# Fitting an antibody to an acidic surface

How does an antibody grip a surface crowded with carboxylates? These groups are comfortable in water, so a binder that covers them must replace the interactions they lose. That is the problem posed by this site on a universal stress protein, where acidic loops and a helix surround a few nonpolar side chains.

Target sequence: MTILIGYLPAPEGEAALRAGFAEAKLRSSAAVVINSQRRGASGTPTEIGEDEIKRIIDLGKESDVEVEVLQPDHEDDLPGTLNDLAEEYRAQLIVIGLRKRSAIGKFILGSQAQRILLEAEVPVLTAKA

Starting antibody Fv: VH: EVQLVESGGGLVQPGGSLRLSCAASGFTVIWYVMSWVRQAPGKGLEWVSLIRPVRGPTYYADSVKGRFTISRDNSKNTLYLQMNSLRAEDTAVYYCARLRRHGKYLGMDVWGQGTLVTVSS VL: DIQMTQSPSSLSASVGDRVTITCQASQDIDINLNWYQQKPGKAPKLLIYDADILKTGVPSRFSGSGSGTDFTFTISSLQPEDIATYYCQQQDSNSSTFGQGTKVEIK

Structure prediction before any mutation:
Amino acid sequence: MTILIGYLPAPEGEAALRAGFAEAKLRSSAAVVINSQRRGASGTPTEIGEDEIKRIIDLGKESDVEVEVLQPDHEDDLPGTLNDLAEEYRAQLIVIGLRKRSAIGKFILGSQAQRILLEAEVPVLTAKA
Amino acid sequence: EVQLVESGGGLVQPGGSLRLSCAASGFTVIWYVMSWVRQAPGKGLEWVSLIRPVRGPTYYADSVKGRFTISRDNSKNTLYLQMNSLRAEDTAVYYCARLRRHGKYLGMDVWGQGTLVTVSS
Amino acid sequence: DIQMTQSPSSLSASVGDRVTITCQASQDIDINLNWYQQKPGKAPKLLIYDADILKTGVPSRFSGSGSGTDFTFTISSLQPEDIATYYCQQQDSNSSTFGQGTKVEIK
Repeated sequence: MTILIGYLPAPEGEAALRAGFAEAKLRSSAAVVINSQRRGASGTPTEIGEDEIKRIIDLGKESDVEVEVLQPDHEDDLPGTLNDLAEEYRAQLIVIGLRKRSAIGKFILGSQAQRILLEAEVPVLTAKA
Repeated sequence: EVQLVESGGGLVQPGGSLRLSCAASGFTVIWYVMSWVRQAPGKGLEWVSLIRPVRGPTYYADSVKGRFTISRDNSKNTLYLQMNSLRAEDTAVYYCARLRRHGKYLGMDVWGQGTLVTVSS
Repeated sequence: DIQMTQSPSSLSASVGDRVTITCQASQDIDINLNWYQQKPGKAPKLLIYDADILKTGVPSRFSGSGSGTDFTFTISSLQPEDIATYYCQQQDSNSSTFGQGTKVEIK
């Protein structure tokens, strides 16, 4: 039983981690944290290093959640990457974070998040930063 | 640039074995569904095998089950097809392909040039 | 197993003609249907995914439609470079099935 969590080193990624681990604990499920990268984007703000990976695993352990962290390439198809991995892990749930639009105070639903919501074959939980 | 290059085809006797390779560049094979598709001379396309990303469950067409094995070597970014107990009907051009979701479902968006396997006495 | 039946097996048309190819699945496959073009001596190329969405860079004269069991591929105005065999294909997570192909020629 597995929950898939989309993660970036940003407030919406942290919101997804917290919501995802809480949900995994309630369901007695493992978590797979996905930090997906564009091809050739090594060292960008979206990539995480070994210290951050360890932090994420330790955070899951504090909630009694077994955690695996993956850093797949996605070119420009993050939703497809998440759906493929959800199928591989037979995930029950995908958790993604939403970011508040600072100029108008509303949450933004970007094109990739919209594709995830429309195309996922499992429930999607959104966490607001 | 995304590219797949097959190699290892050739002439082999019935009952023989052959290993095909598919070298990938521009992407990392572990994160994609990878597939072999063959085409007998003058015939249509026939799916052979696929390997799923990460943990790599493998699946095979009934015509090749128990004889063929798909695998990958992540350090070489290369897909393989081990073909054993070859038969005349296995004669074909063998393509490797990458699958990706562009929308709801998977499609084979990158293909190699193919490698010819001839099984003949 | 899902079977894909493609019609016609071959056709011949003039430049500028509208060309239509059909594909029928043995069971409901939703919109899980791809169309490929294979020119002589070349590898196949994905043209259309999810039944009706053109892959980036594919000319707009190509189109697809359908859902469930009946699907149609159309070339609105056949060009000389469209000489090829066209395949429909259903892709499951564990398997794949191609139609028999339709060879398109120009008179």

Residues are numbered sequentially along each chain, and VH or VL marks those of the antibody. All structures and changes in binding here come from prediction, not experiment. Each design is compared with the reference, the best design so far.

## 1. VH Arg101Phe and VL Ser93Trp

VH Arg101 forms salt bridges with target Asp84 and Glu87, and VL Ser93 hydrogen-bonds to that glutamate. Can aromatic rings take their places?

The calculation strongly disfavors the pair and finds no reliable pose. Neither ring carries a charge, which probably leaves the acids poorly compensated.

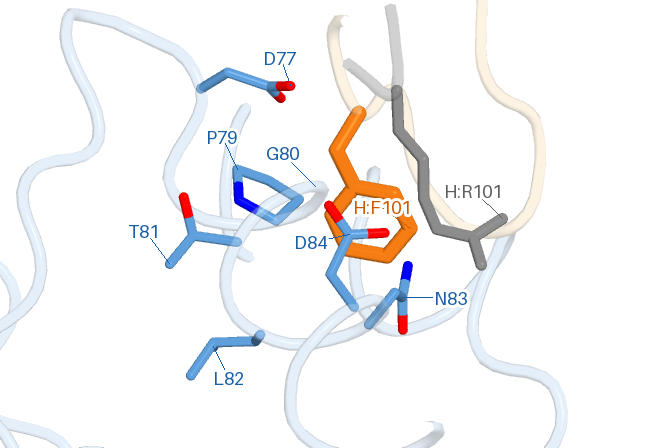
VH Arg101Phe near target Asn83 and Asp84, with old side chains gray, new ones orange and target residues blue. The close-ups each come from a single predicted structure, whose polar contacts are dashed; a bond that most other predictions lack is treated as absent in the text.

## 2. VH Tyr32Arg and VL Ser93Lys

VH Tyr32 only grazes target Asp73, His74 and Glu75, while VL Ser93 hydrogen-bonds to target Glu87. What do two more positive charges do?

This design is favored and becomes the reference. VH Arg32 gains a salt bridge to target Glu75, whereas VL Lys93 just brushes Glu87. The bridge is a plausible cause, though the mutations are not tested separately.

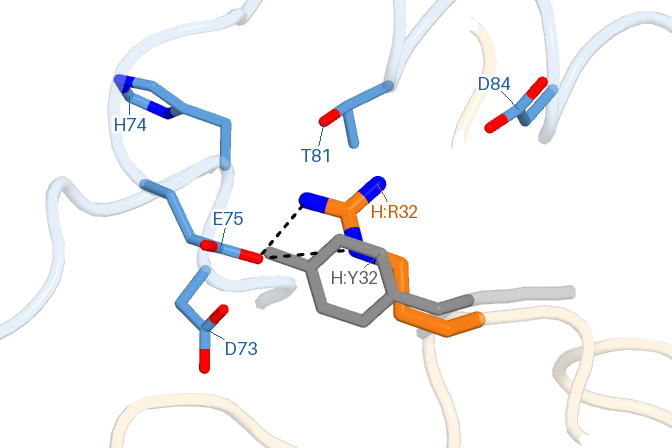
VH Tyr32Arg beside target Asp73, His74 and Glu75.

## 3. VH Gly26Glu

The backbone of VH Gly26 hydrogen-bonds to target Arg39. Would an acidic side chain make a better partner?

The calculation is indifferent, so the reference stands. The glutamate makes only glancing contact with target Arg39: opposite charges are close, but no salt bridge forms.

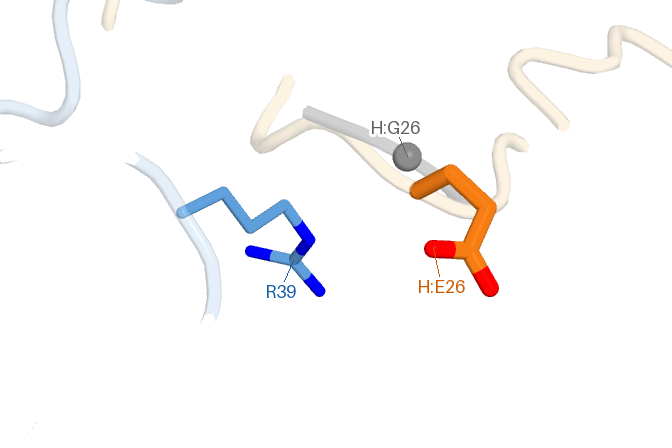
VH Gly26Glu beside target Arg39.

## 4. VH Trp31Met and VH Arg32Phe

VH Trp31 rests against target Leu70, Gln71 and Pro72, and VH Arg32 pairs with target Glu75. How do two nonpolar replacements fare?

They are heavily disfavored, with no dependable pose. Losing the broad ring, the charge or both could be responsible.

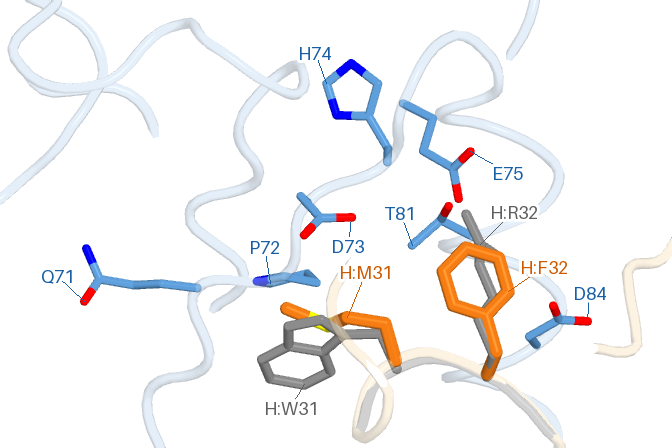
VH Trp31Met and Arg32Phe near target Gln71, Pro72 and Glu75.

## 5. VH Arg101Ser

VH Arg101 bridges target Asp84 and Glu87. Is a small polar group enough here?

The calculation comes down strongly against it. Serine merely skims target Asp77, Gly80 and Asp84, and neighboring VH Arg100 loses its bridges to target Glu75 and Asp76. Together with design 1, this suggests that the position needs reach and charge, and helps hold the loop in place.

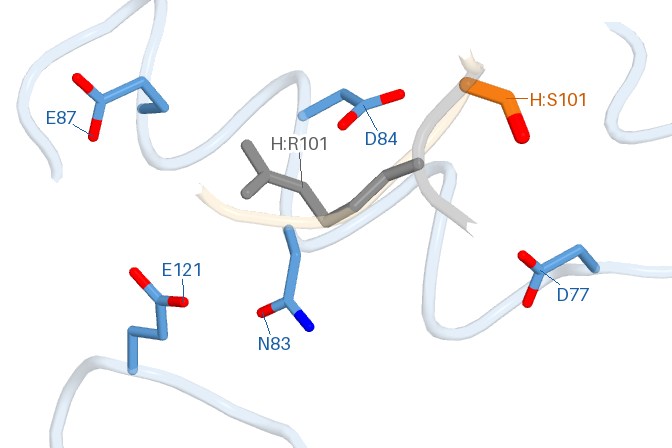
VH Arg101Ser near target Asp84 and Glu87.

## 6. VH Trp31Met and VH Val54Met

VH Trp31 covers target Leu70 through Pro72, and VH Val54 leans on target Tyr89. Can flexible methionines do this packing?

Both together are sharply disfavored, and no pose is trustworthy. Methionine may lack the shape these contacts need, but neither mutation can be singled out.

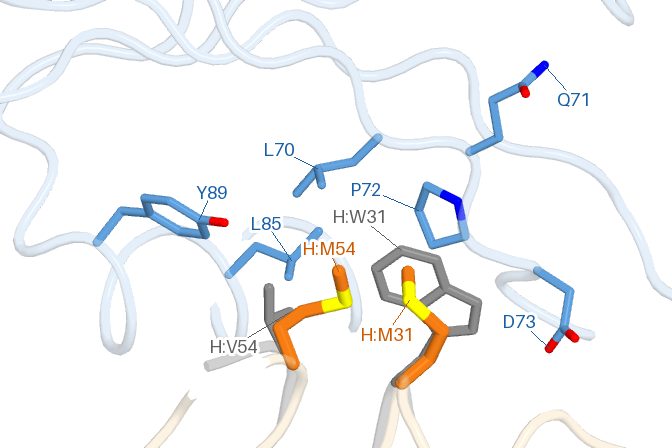
VH Trp31Met and Val54Met near target Leu70, Pro72 and Tyr89.

## 7. VH Trp31Tyr and VH Arg98Asn

VH Trp31 lies on target Leu70 through Pro72, while VH Arg98 pairs with target Glu75. Will a smaller ring and a neutral amide serve?

The pair is strongly disfavored, leaving the pose uncertain. Tyrosine offers less surface and asparagine cannot form a salt bridge, so either may contribute.

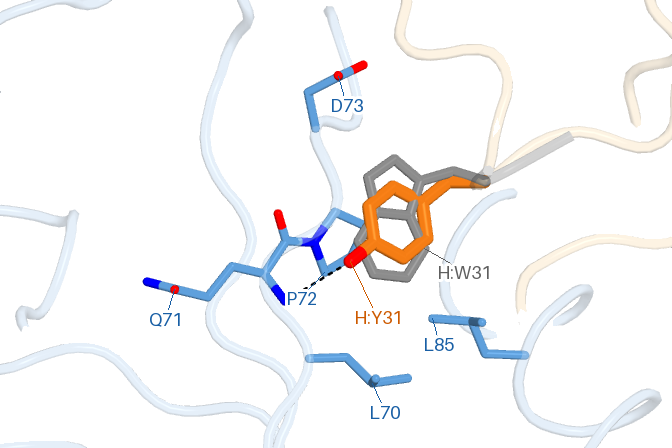
VH Trp31Tyr near target Leu70, Gln71 and Pro72.

## 8. VH Thr28Leu and VH Arg100Tyr

In the reference, VH Thr28 lightly touches target Arg39 and Asp73, and VH Arg100 bridges target Glu75 and Asp76. What happens with leucine and tyrosine?

The calculation disfavors the exchange. Leucine settles against target Arg39, while tyrosine hydrogen-bonds to the Glu75 backbone and packs against Glu75 and Asp77. These contacts apparently fail to repay the lost charge pairing.

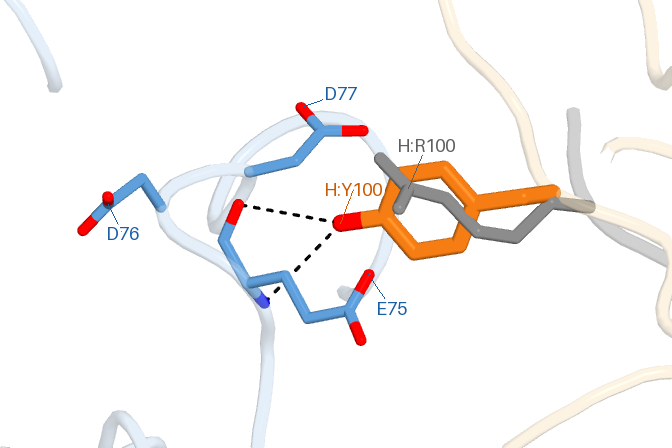
VH Arg100Tyr beside target Glu75, Asp76 and Asp77.

## 9. VH Gly103Arg

VH Gly103, in CDR-H3, has no lasting contact with the target. Does a long, charged side chain belong here?

Arginine is favored, and this design becomes the reference. It only brushes target Glu119, so direct contacts explain little. Longer-range attraction to the acidic surface may account for the gain.

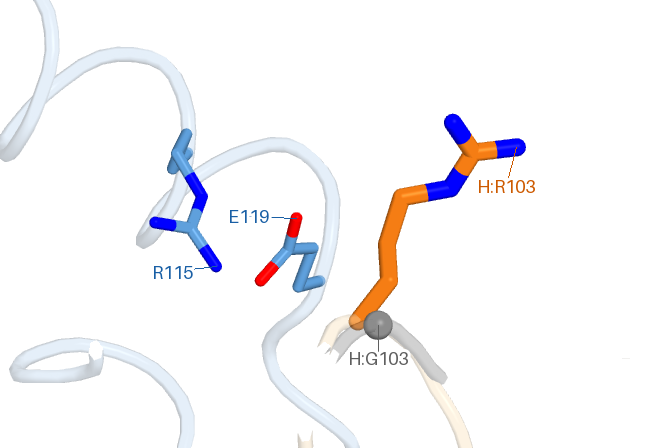
VH Gly103Arg near target Arg115 and Glu119.

## 10. VH Gly26Glu and VH Arg52Lys

VH Gly26 bonds through its backbone to target Arg39, and VH Arg52 bridges target Glu87 and Glu88. With glutamate at 26, can lysine stand in for arginine?

The combination is disfavored. Both new side chains barely reach their partners. VH Arg101 swaps target Glu87 for Glu75, and VH Arg55 gains a bridge to target Glu68. Since Gly26Glu alone was neutral earlier, lysine is the likelier cause: its single amino group may span two acids less well than arginine's broad guanidinium.

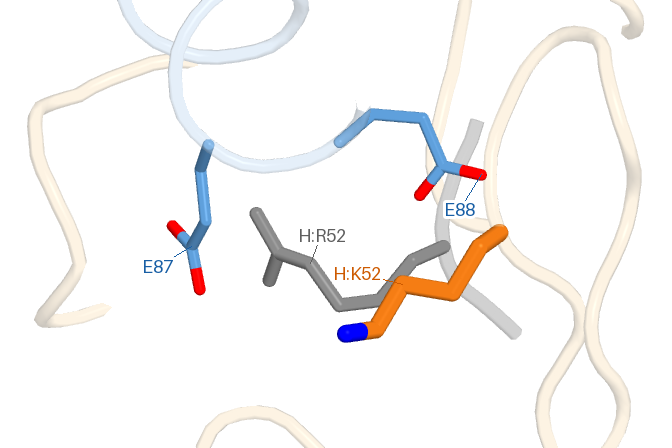
VH Arg52Lys beside target Glu87 and Glu88.

## 11. VH Pro57Met and VH Arg98Thr

VH Pro57 grazes target Glu88, and VH Arg98 pairs with target Glu75. How does the interface respond to methionine and threonine?

The calculation disfavors them by a wide margin. Neither keeps a stable contact. As in design 7, losing VH Arg98 is a reasonable suspect, though it never changes alone.

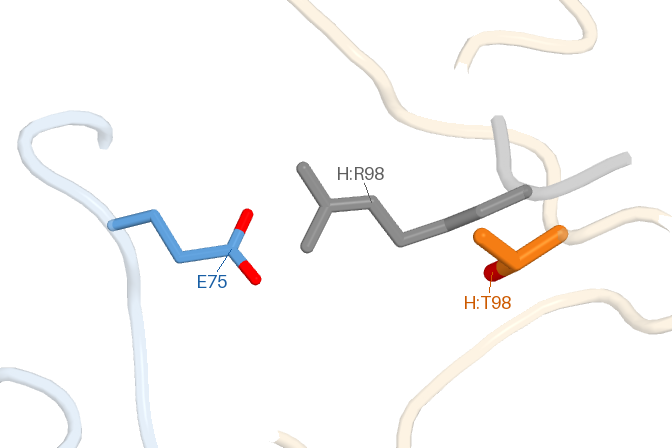
VH Arg98Thr near target Glu75.

## 12. VH Arg32Leu and VH Pro57Tyr

VH Arg32 now pairs with target Asp77, while VH Pro57 sits at the edge of target Glu88. Do leucine and tyrosine suit these spots?

This design is disfavored. Leucine loses touch with the target, tyrosine still only grazes Glu88, and VL Lys93 ends up near the like charge of target Arg90. The missing salt bridge probably contributes.

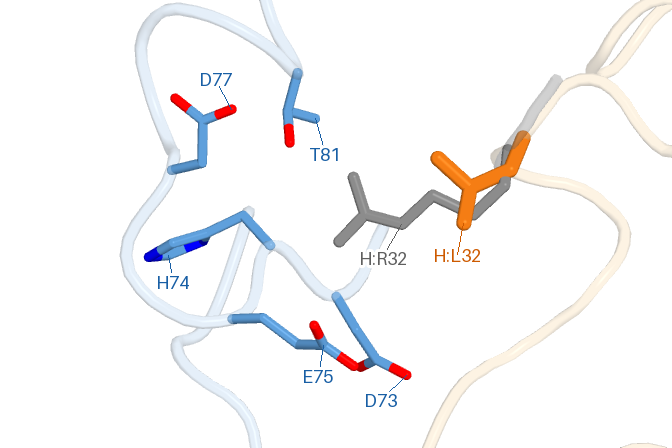
VH Arg32Leu near target Glu75 and Asp77.

## 13. VH His102Arg and VL Lys93Ser

VH His102 skims target Arg115, and VL Lys93 now forms a salt bridge with target Glu87. What comes of moving a positive charge from VL to VH?

The calculation favors the move, giving a new reference. VH Arg102 lightly touches target Arg115 and Glu119, and the restored VL Ser93 barely meets Glu87. Such faint contacts do not explain the gain, but the lysine's bridge is evidently dispensable here.

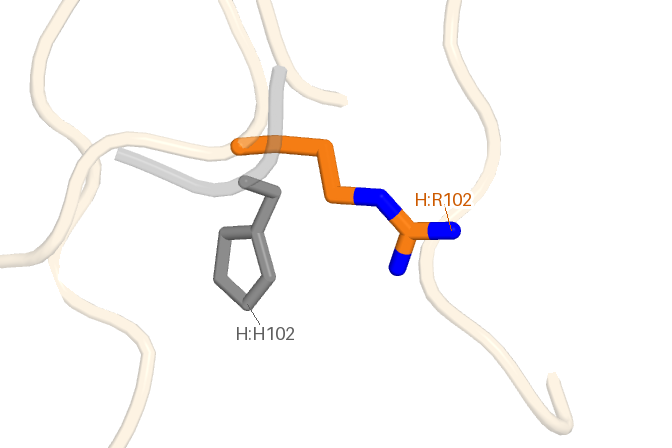
VH His102Arg, with no target residue close enough to be drawn.

## 14. VH Thr28Lys

VH Thr28 hydrogen-bonds to target Asp73 in this reference. Could lysine turn that into a salt bridge?

Lysine is strongly disfavored. It finds no steady partner, and the pose shifts. VH Arg32 and Arg101 turn to target Glu75, while VH Arg100 loses its bridges to Glu75 and Asp76. This spot may suit a short side chain, and nearby target Arg39 may also repel the added charge.

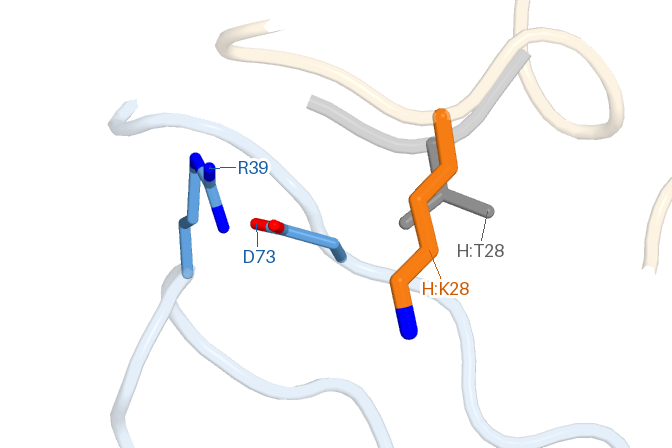
VH Thr28Lys near target Arg39 and Asp73.

## 15. VH Val54Tyr and VH Leu106Asn

VH Val54 packs against target Tyr89, and VH Leu106 just touches target Asp84. What do a larger ring and a polar amide bring?

They are heavily disfavored by the calculation. Tyrosine hydrogen-bonds to target Glu68 and packs against Leu70 and Tyr89, while asparagine makes no lasting contact. The pose moves, however, and VH Arg100 loses its bridges to target Glu75 and Asp76. The local gain seems to come at the network's expense.

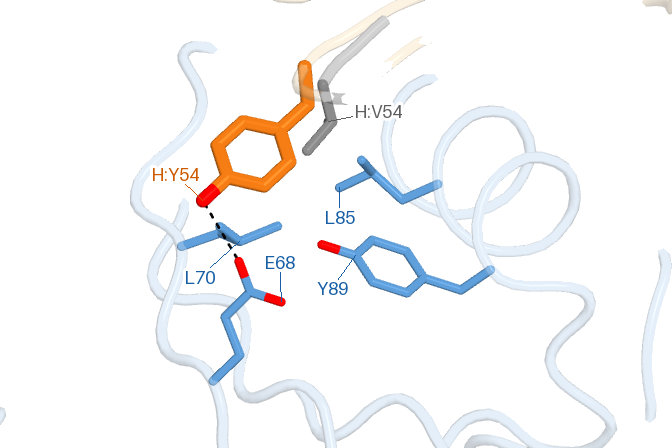
VH Val54Tyr among target Glu68, Leu70, Leu85 and Tyr89.

## 16. VH Pro53Leu and VH Met108Phe

VH Pro53 rests on target Glu88, while VH Met108 makes no steady target contact. Does more nonpolar bulk make a difference?

The calculation rates this about level with the reference, which stays. Leucine extends its packing to target Asp84 and Leu85, and phenylalanine remains out of contact. The extra packing brings no clear predicted benefit.

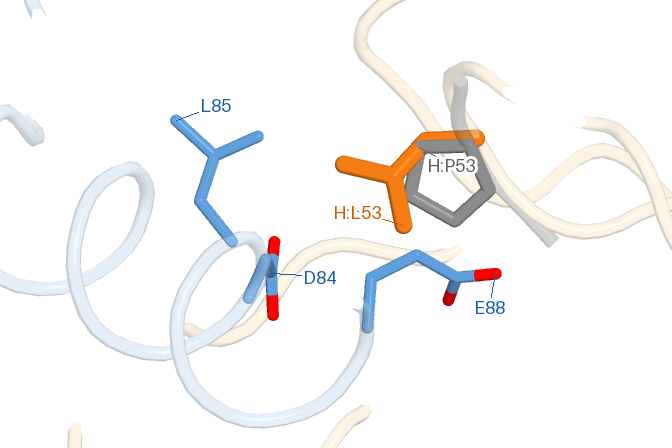
VH Pro53Leu beside target Asp84, Leu85 and Glu88.

## What this target wants

Design 13 is the best overall, with a confidently predicted interface, and the calculation strongly favors it over the start. It carries VH Tyr32Arg, Gly103Arg and His102Arg, with VL Ser93 restored.

Final sequence: VH: EVQLVESGGGLVQPGGSLRLSCAASGFTVIWRVMSWVRQAPGKGLEWVSLIRPVRGPTYYADSVKGRFTISRDNSKNTLYLQMNSLRAEDTAVYYCARLRRRRKYLGMDVWGQGTLVTVSS VL: DIQMTQSPSSLSASVGDRVTITCQASQDIDINLNWYQQKPGKAPKLLIYDADILKTGVPSRFSGSGSGTDFTFTISSLQPEDIATYYCQQQDSNSSTFGQGTKVEIK

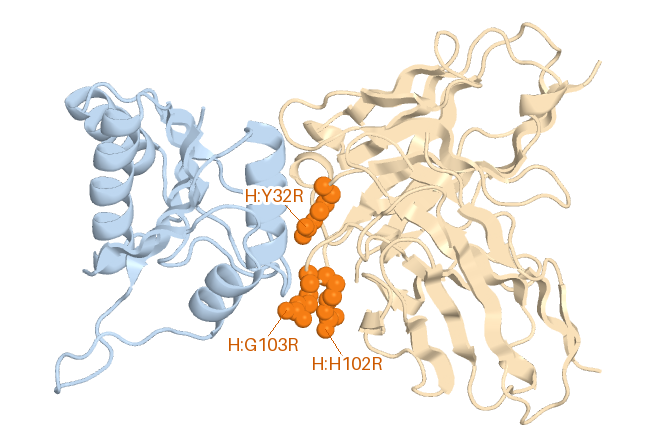
The final complex, with the target pale blue, the binder pale orange and side chains that differ from the start as orange spheres.

The predictions favor arginines placed to reach the acids. VH Arg32, Arg98 and Arg100 serve the target loop from Glu75 to Asp77, while VH Arg52 and Arg101 engage target Asp84, Glu87 and Glu88 on the helix. Arginines at VH 102 and 103 add charge near target Glu119, with looser contact.

Around this network, the predictions favor keeping a short hydrogen-bonding threonine at VH 28 and a compact valine at VH 54 against target Tyr89. They also support the broad VH Trp31 over target Leu70 through Pro72, although these last two positions only ever change alongside others.

The calculation argues against neutralizing the central arginines, substituting lysine at VH 52 or VH 28, and adding local contacts that pull the salt bridges apart.